Mutational analysis of a nanobody designed against an Actinomycetes adhesin

The target is an adhesin from Actinomycetes, possibly a single domain of a larger protein. The modelled site is a largely hydrophobic surface formed by several strands, a neighbouring helix and a loop.

Target sequence: MLTLTENAQTAVETLTTRAGLPEEGGLRIAEQDSGGFELALVAEPAPGDDVVAQGAARVYVDQRTSQSLTDQQLDVEPSGTGTAFTLTRQ

Starting nanobody (VHH) sequence: QVQLVESGGGLVQPGGSLRLSCAASGFTFSDYAMTWVRQAPGKGPEWIADIYGGSPKYRDDSTKGRFTISRDNAKNTLYLQMTSLKPEDTALYYCTAQPARWILNQPPKEYRGPGTQVTVSS

A model of the two together, with the target as the first chain:
Amino acid sequence: MLTLTENAQTAVETLTTRAGLPEEGGLRIAEQDSGGFELALVAEPAPGDDVVAQGAARVYVDQRTSQSLTDQQLDVEPSGTGTAFTLTRQ
Amino acid sequence: QVQLVESGGGLVQPGGSLRLSCAASGFTFSDYAMTWVRQAPGKGPEWIADIYGGSPKYRDDSTKGRFTISRDNAKNTLYLQMTSLKPEDTALYYCTAQPARWILNQPPKEYRGPGTQVTVSS
């Protein structure tokens, strides 16, 4: 199951609040056909999504993508003037 | 080149109405969450309302009762309809855009307009 660092938790909470999403809003991670991952801000989970809840942060992963993220940790890293989400093996 | 340009501000008497516009270019407008923010002199920024995919979200019930956020994706334009304006609504109003979809290992790029001044005074 995907886990979040404390920094990633804070970043998801910040993005969700800034986008004005409802309480169930969160960050959705979906694997692309090319093998990369797309991130999306969503108002609610899609049916069948796995839910990673940590504090007020909600991260949603479709069931197919969840298998790809086993033993992964979502983190954040400074990148120029912004912050990028990253995955690292635990 | 990404650009956000606000318009529609000005001087208005208490009780008056204004409609602000935020014209966007340089990105796929419908893929962005849009927000109105205001900042009065000597105060921090204060978000007012935002609109993405679902129902608009407002700062509080007072704001929802007087202000309406909307967007026209075909015209790449965000709107704020303000009614029953009060002196405490005096501020610089600006829009922001945050991408609602992006790629792992890259930061989401947030954009901000220069703002339009709203002054409510007798």
């Amino acid at each position: 199951m995907l886990t979040l660092t404390e920094n990633a938790q804070t970043a998801v909470e910040t993005l969700t609040t800034r986008a004005g999403l409802p309480e169930e809003g969160g960050l959705r991670i979906a694997e692309q056909d090319s093998g990369g991952f797309e991130l999306a801000l969503v108002a609610e989970p899609a049916p069948g999504d796995d839910v990673v809840a940590q504090g007020a942060a909600r991260v949603y992963v479709d069931q197919r993508t969840s298998q790809s993220l086993t033993d992964q940790q979502l983190d954040v890293e400074p990148s120029g003037t912004g912050t990028a989400f990253t995955l690292t093996r635990q | 080149q990404v650009q956000l340009v606000e318009s529609g501000g000005g001087l208005v008497q208490p009780g008056g109405s204004l409609r602000l516009s935020c014209a966007a270019s340089g990105f796929t407008f419908s893929d962005y969450a849009m927000t109105w923010v205001r900042q009065a002199p000597g105060k921090g920024p204060e978000w007012i309302a935002d609109i993405y995919g679902g129902s608009p979200k407002y700062r509080d019930d007072s704001t929802k009762g007087r202000f309406t956020i909307s967007r026209d994706n075909a015209k790449n334009t965000l709107y704020l309809q303000m009614t029953s304006l009060k002196p405490e609504d005096t501020a610089l109003y600006y829009c922001t855009a945050q991408p609602a979809r992006w790629i792992l290992n890259q930061p989401p790029k947030e954009y901000r307009g220069p703002g339009t001044q709203v002054t409510v005074s007798s």

Residues are numbered sequentially along each chain, without an antibody numbering scheme. All structures and binding effects are computed estimates that still require experimental confirmation.

The starting design engages the target mainly through CDR3. Binder residues A100, W102, L104 and N105 form backbone hydrogen bonds with target L41, L39, F37 and F85, respectively. Binder R101 makes a salt bridge with target E38, and K57 in CDR2 rests against target G20.

The first variant, L104K, is predicted to bind far worse than the starting design. The original CDR3 leucine lies against target F37, F85, T86 and L87, whereas the lysine variant cannot be placed reliably on the target. A likely reason is the cost of moving a charged amine out of water and into mostly nonpolar surroundings.

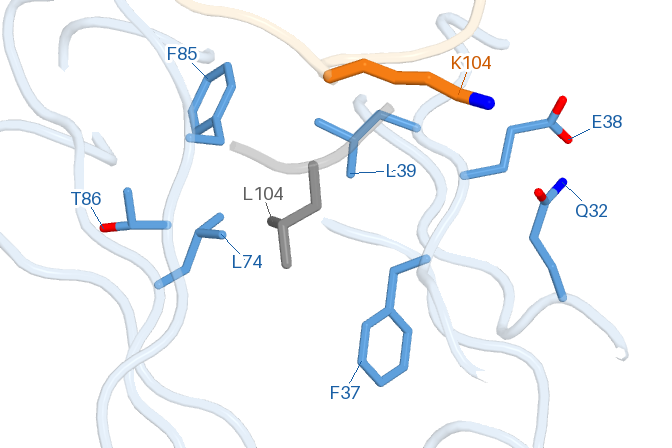
L104K is overlaid on the earlier design's pose, with the old side chain in gray, the new one in orange and target residues, including F37, L39 and F85, in blue. Each close-up shows one of several predicted models, with close polar atoms joined by dashes; some don't hold up in repeat predictions, and the text doesn't count them.

R101K+L104I ranks about level with the starting design and is not adopted. At binder position 101, lysine keeps the contact with target A40 but loses the salt bridge to E38. Isoleucine at 104 preserves the leucine's contacts and also reaches target L39. An aliphatic side chain of the same size thus appears acceptable there, although a gain from one mutation could mask a loss from the other.

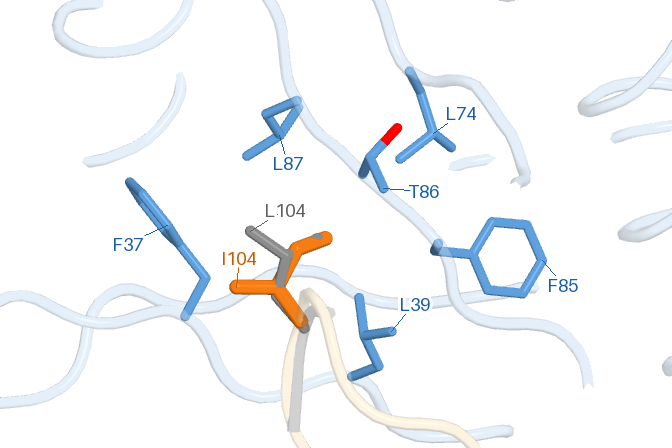
L104I is shown among target F37, L39, F85 and L87.

Combining Y52P+R101Q is predicted to weaken binding sharply. Beforehand, Y52 in CDR2 only grazes target L21 and L41, while binder R101 pairs with target E38; afterwards, no dependable complex emerges. Glutamine lacks the charge for that pairing, and proline may distort CDR2, but their effects cannot be separated.

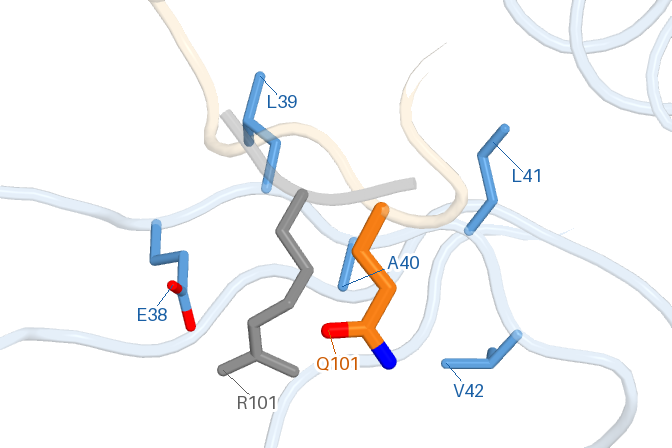
R101Q is overlaid on the earlier pose beside target E38, A40 and L41.

With W102F+P108S, both in CDR3, the nanobody ranks lower than the starting design. The tryptophan spans a hydrophobic pocket of target L15, L27, L39, L41 and F85, while the proline only brushes T83. The variant's placement is uncertain. Phenylalanine may be too small to fill the pocket, though losing proline could also loosen the loop.

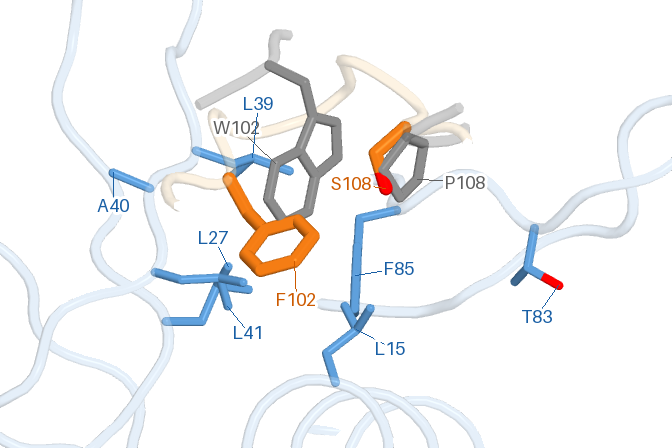
W102F+P108S is overlaid on the earlier pose with target L15, L27, L39, L41, T83 and F85.

The charge reversal E110K is predicted to bind much worse. This CDR3 glutamate has no persistent target contact in the starting design, and the variant has no well-defined binding mode, so the contacts do not explain the result. Repulsion from nearby target R18 is one possibility, and a change in loop shape is another.

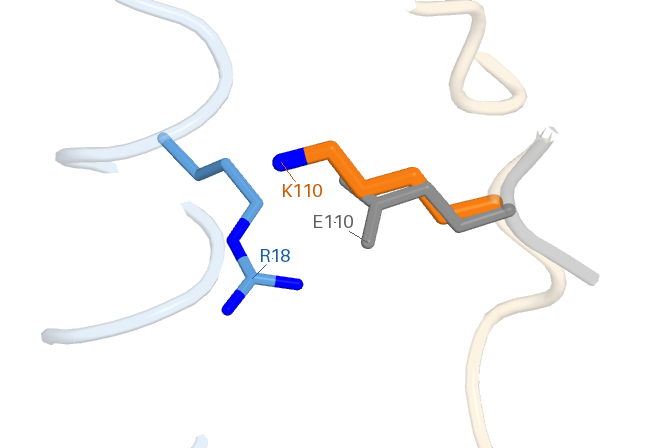
E110K is overlaid on the earlier pose near target R18.

Y52V+L104F ranks far lower than the starting design. It replaces both the tyrosine that skims target L21 and L41 and the leucine seated against target F37, F85, T86 and L87, and the resulting model is too uncertain to assign contacts. A rigid aromatic ring may fit the leucine's space poorly, but the valine in CDR2 could also contribute.

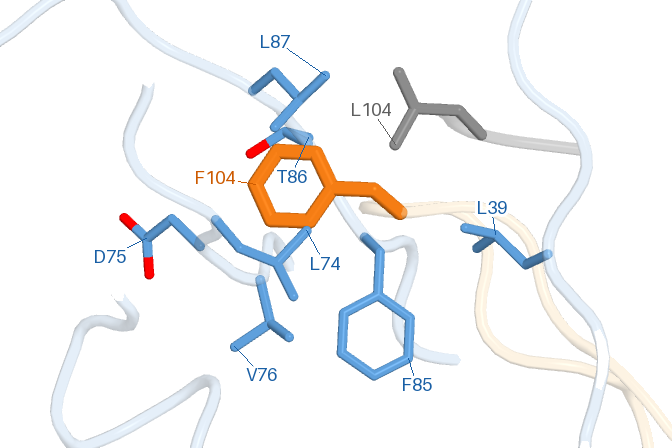
L104F is overlaid on the earlier pose among target L39, L74, F85 and L87.

For W102R+L104I, the prediction is weaker binding. The nanobody adopts a different pose, in which its R102 leaves the tryptophan's pocket and instead lies against target L87, forming a backbone hydrogen bond with it. Binder I104 contacts target I29, F37, L39, F85 and L87, with backbone bonds to F37 and F85. Because L104I is tolerated alongside R101K, exchanging the large hydrophobic ring for a charged side chain is the more likely cause.

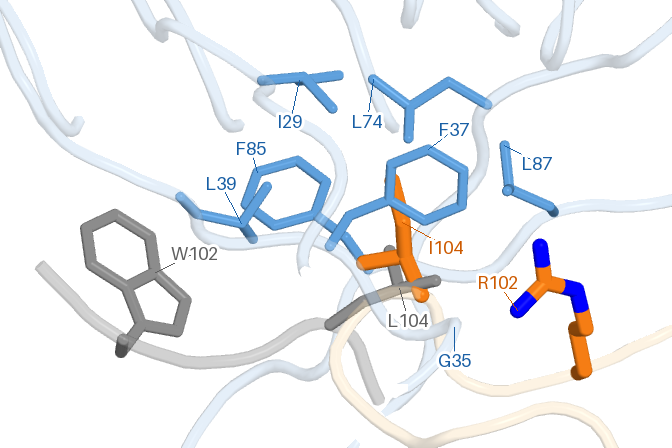
W102R+L104I is shown with target I29, F37, L39, F85 and L87.

L104W+K109N is predicted to bind far worse, leaving the starting sequence as the best design so far. K109 in CDR3 has no lasting target contact to lose, while binder L104 sits closely against the target strands. No credible arrangement is found for the variant. The tryptophan may be too bulky, which would agree with the L104F variant, although neither aromatic residue is tested alone.

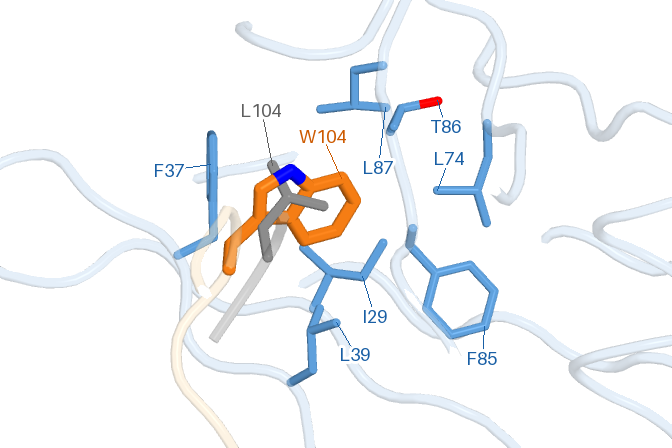
L104W is shown with target I29, F37, L39, L74, F85 and L87.

The single mutation Q98L is predicted to strengthen binding. Near the start of CDR3, glutamine makes only glancing contact with L15 of the target helix, whereas leucine settles against it. Replacing a polar amide with a hydrocarbon side chain probably extends the hydrophobic contact that binder W102 already makes with L15. The Q98L variant becomes the best design so far and the basis for the next mutations.

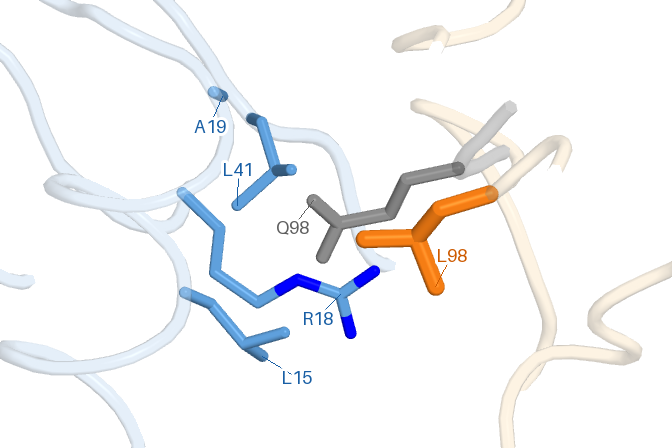
Q98L is shown beside target L15, R18, A19 and L41.

On this background, L98M+E110D ranks lower. Methionine still contacts target L15. However, binder E110 forms a salt bridge with target R18 in the Q98L design, and aspartate holds no stable contact. The shorter acid probably cannot reach the arginine, though the greater flexibility of methionine may also carry a cost.

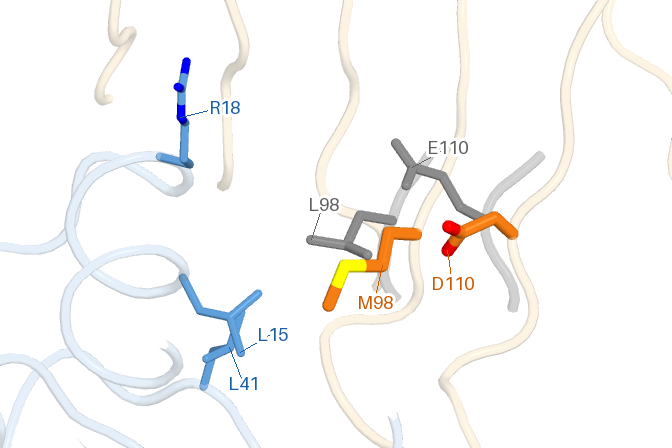
L98M+E110D is shown with target L15, R18 and L41.

A33L+A100T is predicted to bind better than the Q98L design. In CDR1, alanine at 33 touches only target A19, while leucine also covers R18. In CDR3, threonine at 100 retains the backbone hydrogen bond to target L41 and adds packing against it. Target R18 also changes partners, losing its salt bridge with binder E110 while gaining one with D50 and a hydrogen bond from T35. The larger side chains plausibly fill space left by the alanines, but neither can be credited alone. Both are carried forward with Q98L.

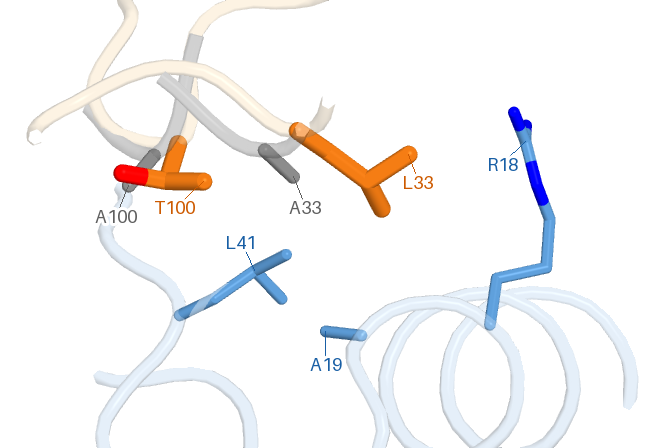
A33L+A100T is shown against target R18, A19 and L41.

Introducing Y52L into this design is predicted to weaken binding. The CDR2 tyrosine now rests on target A19 and L21, where the helix gives way to a loop, and leucine keeps only the A19 contact. The longer aromatic side chain seems better able to span this surface, so hydrophobicity alone appears insufficient.

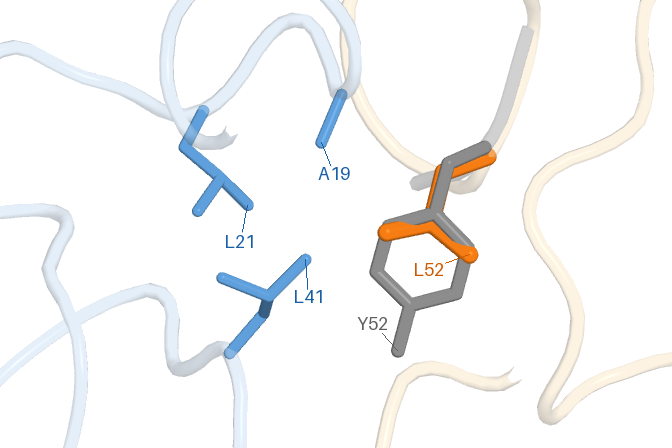
Y52L is shown near target A19, L21 and L41.

T100F+W102I ranks far lower than the best design so far. The original threonine lies against target L41 and the tryptophan occupies the adjoining pocket, but with both replaced the nanobody has no reliable position. Phenylalanine may crowd the backbone pairing while isoleucine leaves the pocket underfilled, and either could account for the drop.

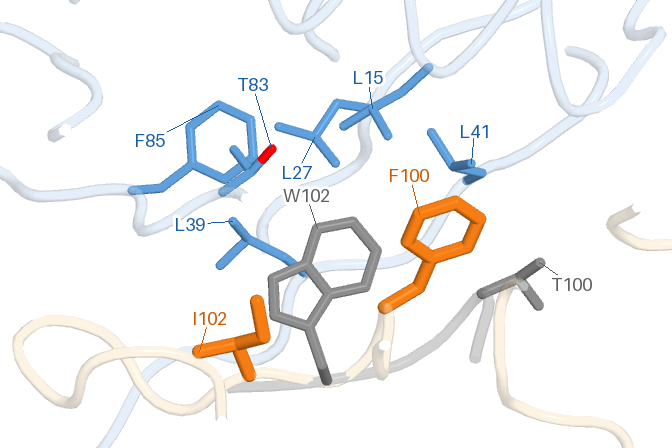
T100F+W102I is shown with target L15, L27, L39, L41 and F85.

Predicted binding is essentially unchanged by T100V+R101K, which is not retained. Valine, similar in shape to threonine, keeps the backbone bond and packing with target L41, suggesting that the hydroxyl is dispensable. Arginine and lysine at binder position 101 both contact target A40, and neither shows a salt bridge to E38 in this comparison.

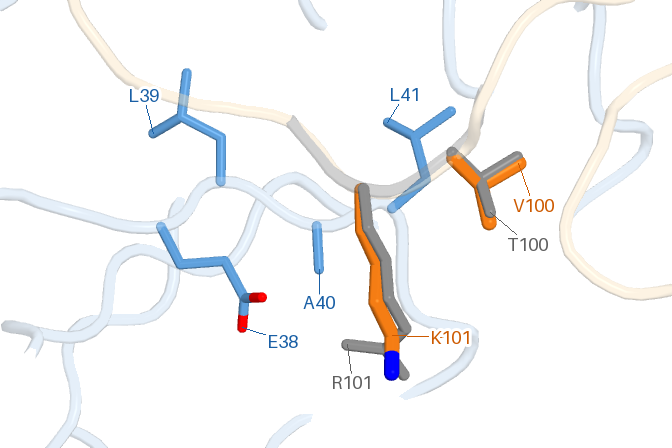
T100V+R101K is shown along target E38, L39, A40 and L41.

On its own, W102L is predicted to bind worse than the best design so far. Leucine preserves the backbone bond to target L39 and the contact with F85, but gives up packing against L15, L27, L39 and L41. Elsewhere, binder Y52, R101 and P107 lose their respective contacts with target L21, A40 and T83. This isolated change suggests that the broad indole ring both fills the pocket and helps seat the surrounding loops.

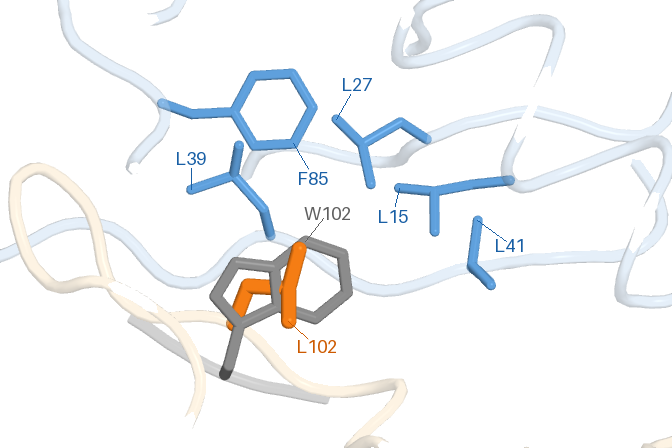
W102L is shown among target L15, L27, L39, L41 and F85.

K57I+Q106M ranks higher than the best design so far, and both mutations are kept. In CDR2, lysine at 57 lies against target T17, R18 and G20, and isoleucine retains the R18 and G20 contacts. Position 106 in CDR3 makes only marginal contact with target A84 before and after. Removing a positive charge beside R18 may help, yet binder R59 now packs against that arginine and brings a like charge close to it. The contacts therefore do not fully explain the gain or assign it to either mutation.

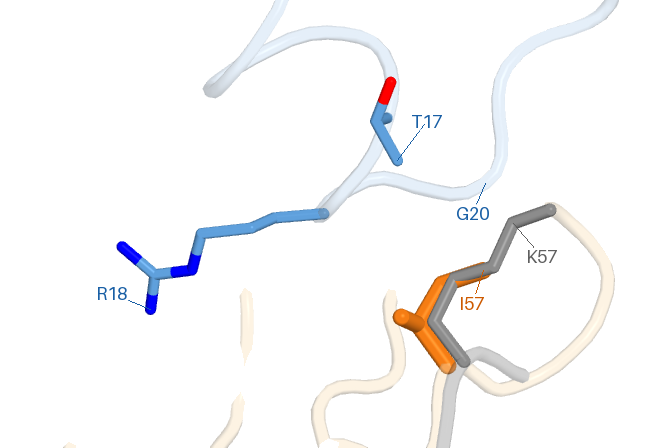
K57I is shown beside target T17, R18 and G20.

The best design overall carries A33L+K57I+Q98L+A100T+Q106M. It is predicted to bind far better than the starting nanobody, and its interface is modelled with confidence.

Final sequence: QVQLVESGGGLVQPGGSLRLSCAASGFTFSDYLMTWVRQAPGKGPEWIADIYGGSPIYRDDSTKGRFTISRDNAKNTLYLQMTSLKPEDTALYYCTALPTRWILNMPPKEYRGPGTQVTVSS

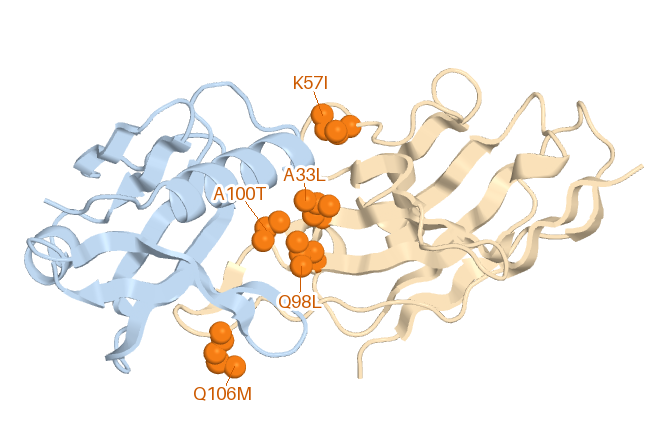
The whole final complex is shown with the target in pale blue, the binder in pale orange and side chains that differ from the start as orange spheres.

Taken together, the predictions favor a binder whose CDR3 pairs its backbone with the target strands through positions 100, 102, 104 and 105, while presenting hydrophobic side chains of matching size. Tryptophan is preferred at 102, and leucine or isoleucine at 104. Threonine or valine suits position 100, and leucine is favored over glutamine at 98, although it is not among the main contacts of the final model. Position 101 accepts arginine or lysine, with arginine bridging to target E38 in the final complex, and binder P107 rests on target S79, G82 and T83.

Along the target helix and loop, the favored design covers R18 through L21 with binder L33, Y52 and I57, and supplies T35 and D50 as polar partners for target R18. The predictions argue against lysine at binder positions 104 and 110, and against smaller side chains in place of W102 or Y52. With less certainty, because they appear only in paired mutations, arginine at 102, aspartate at 110 and aromatic residues at 100 or 104 are also disfavored.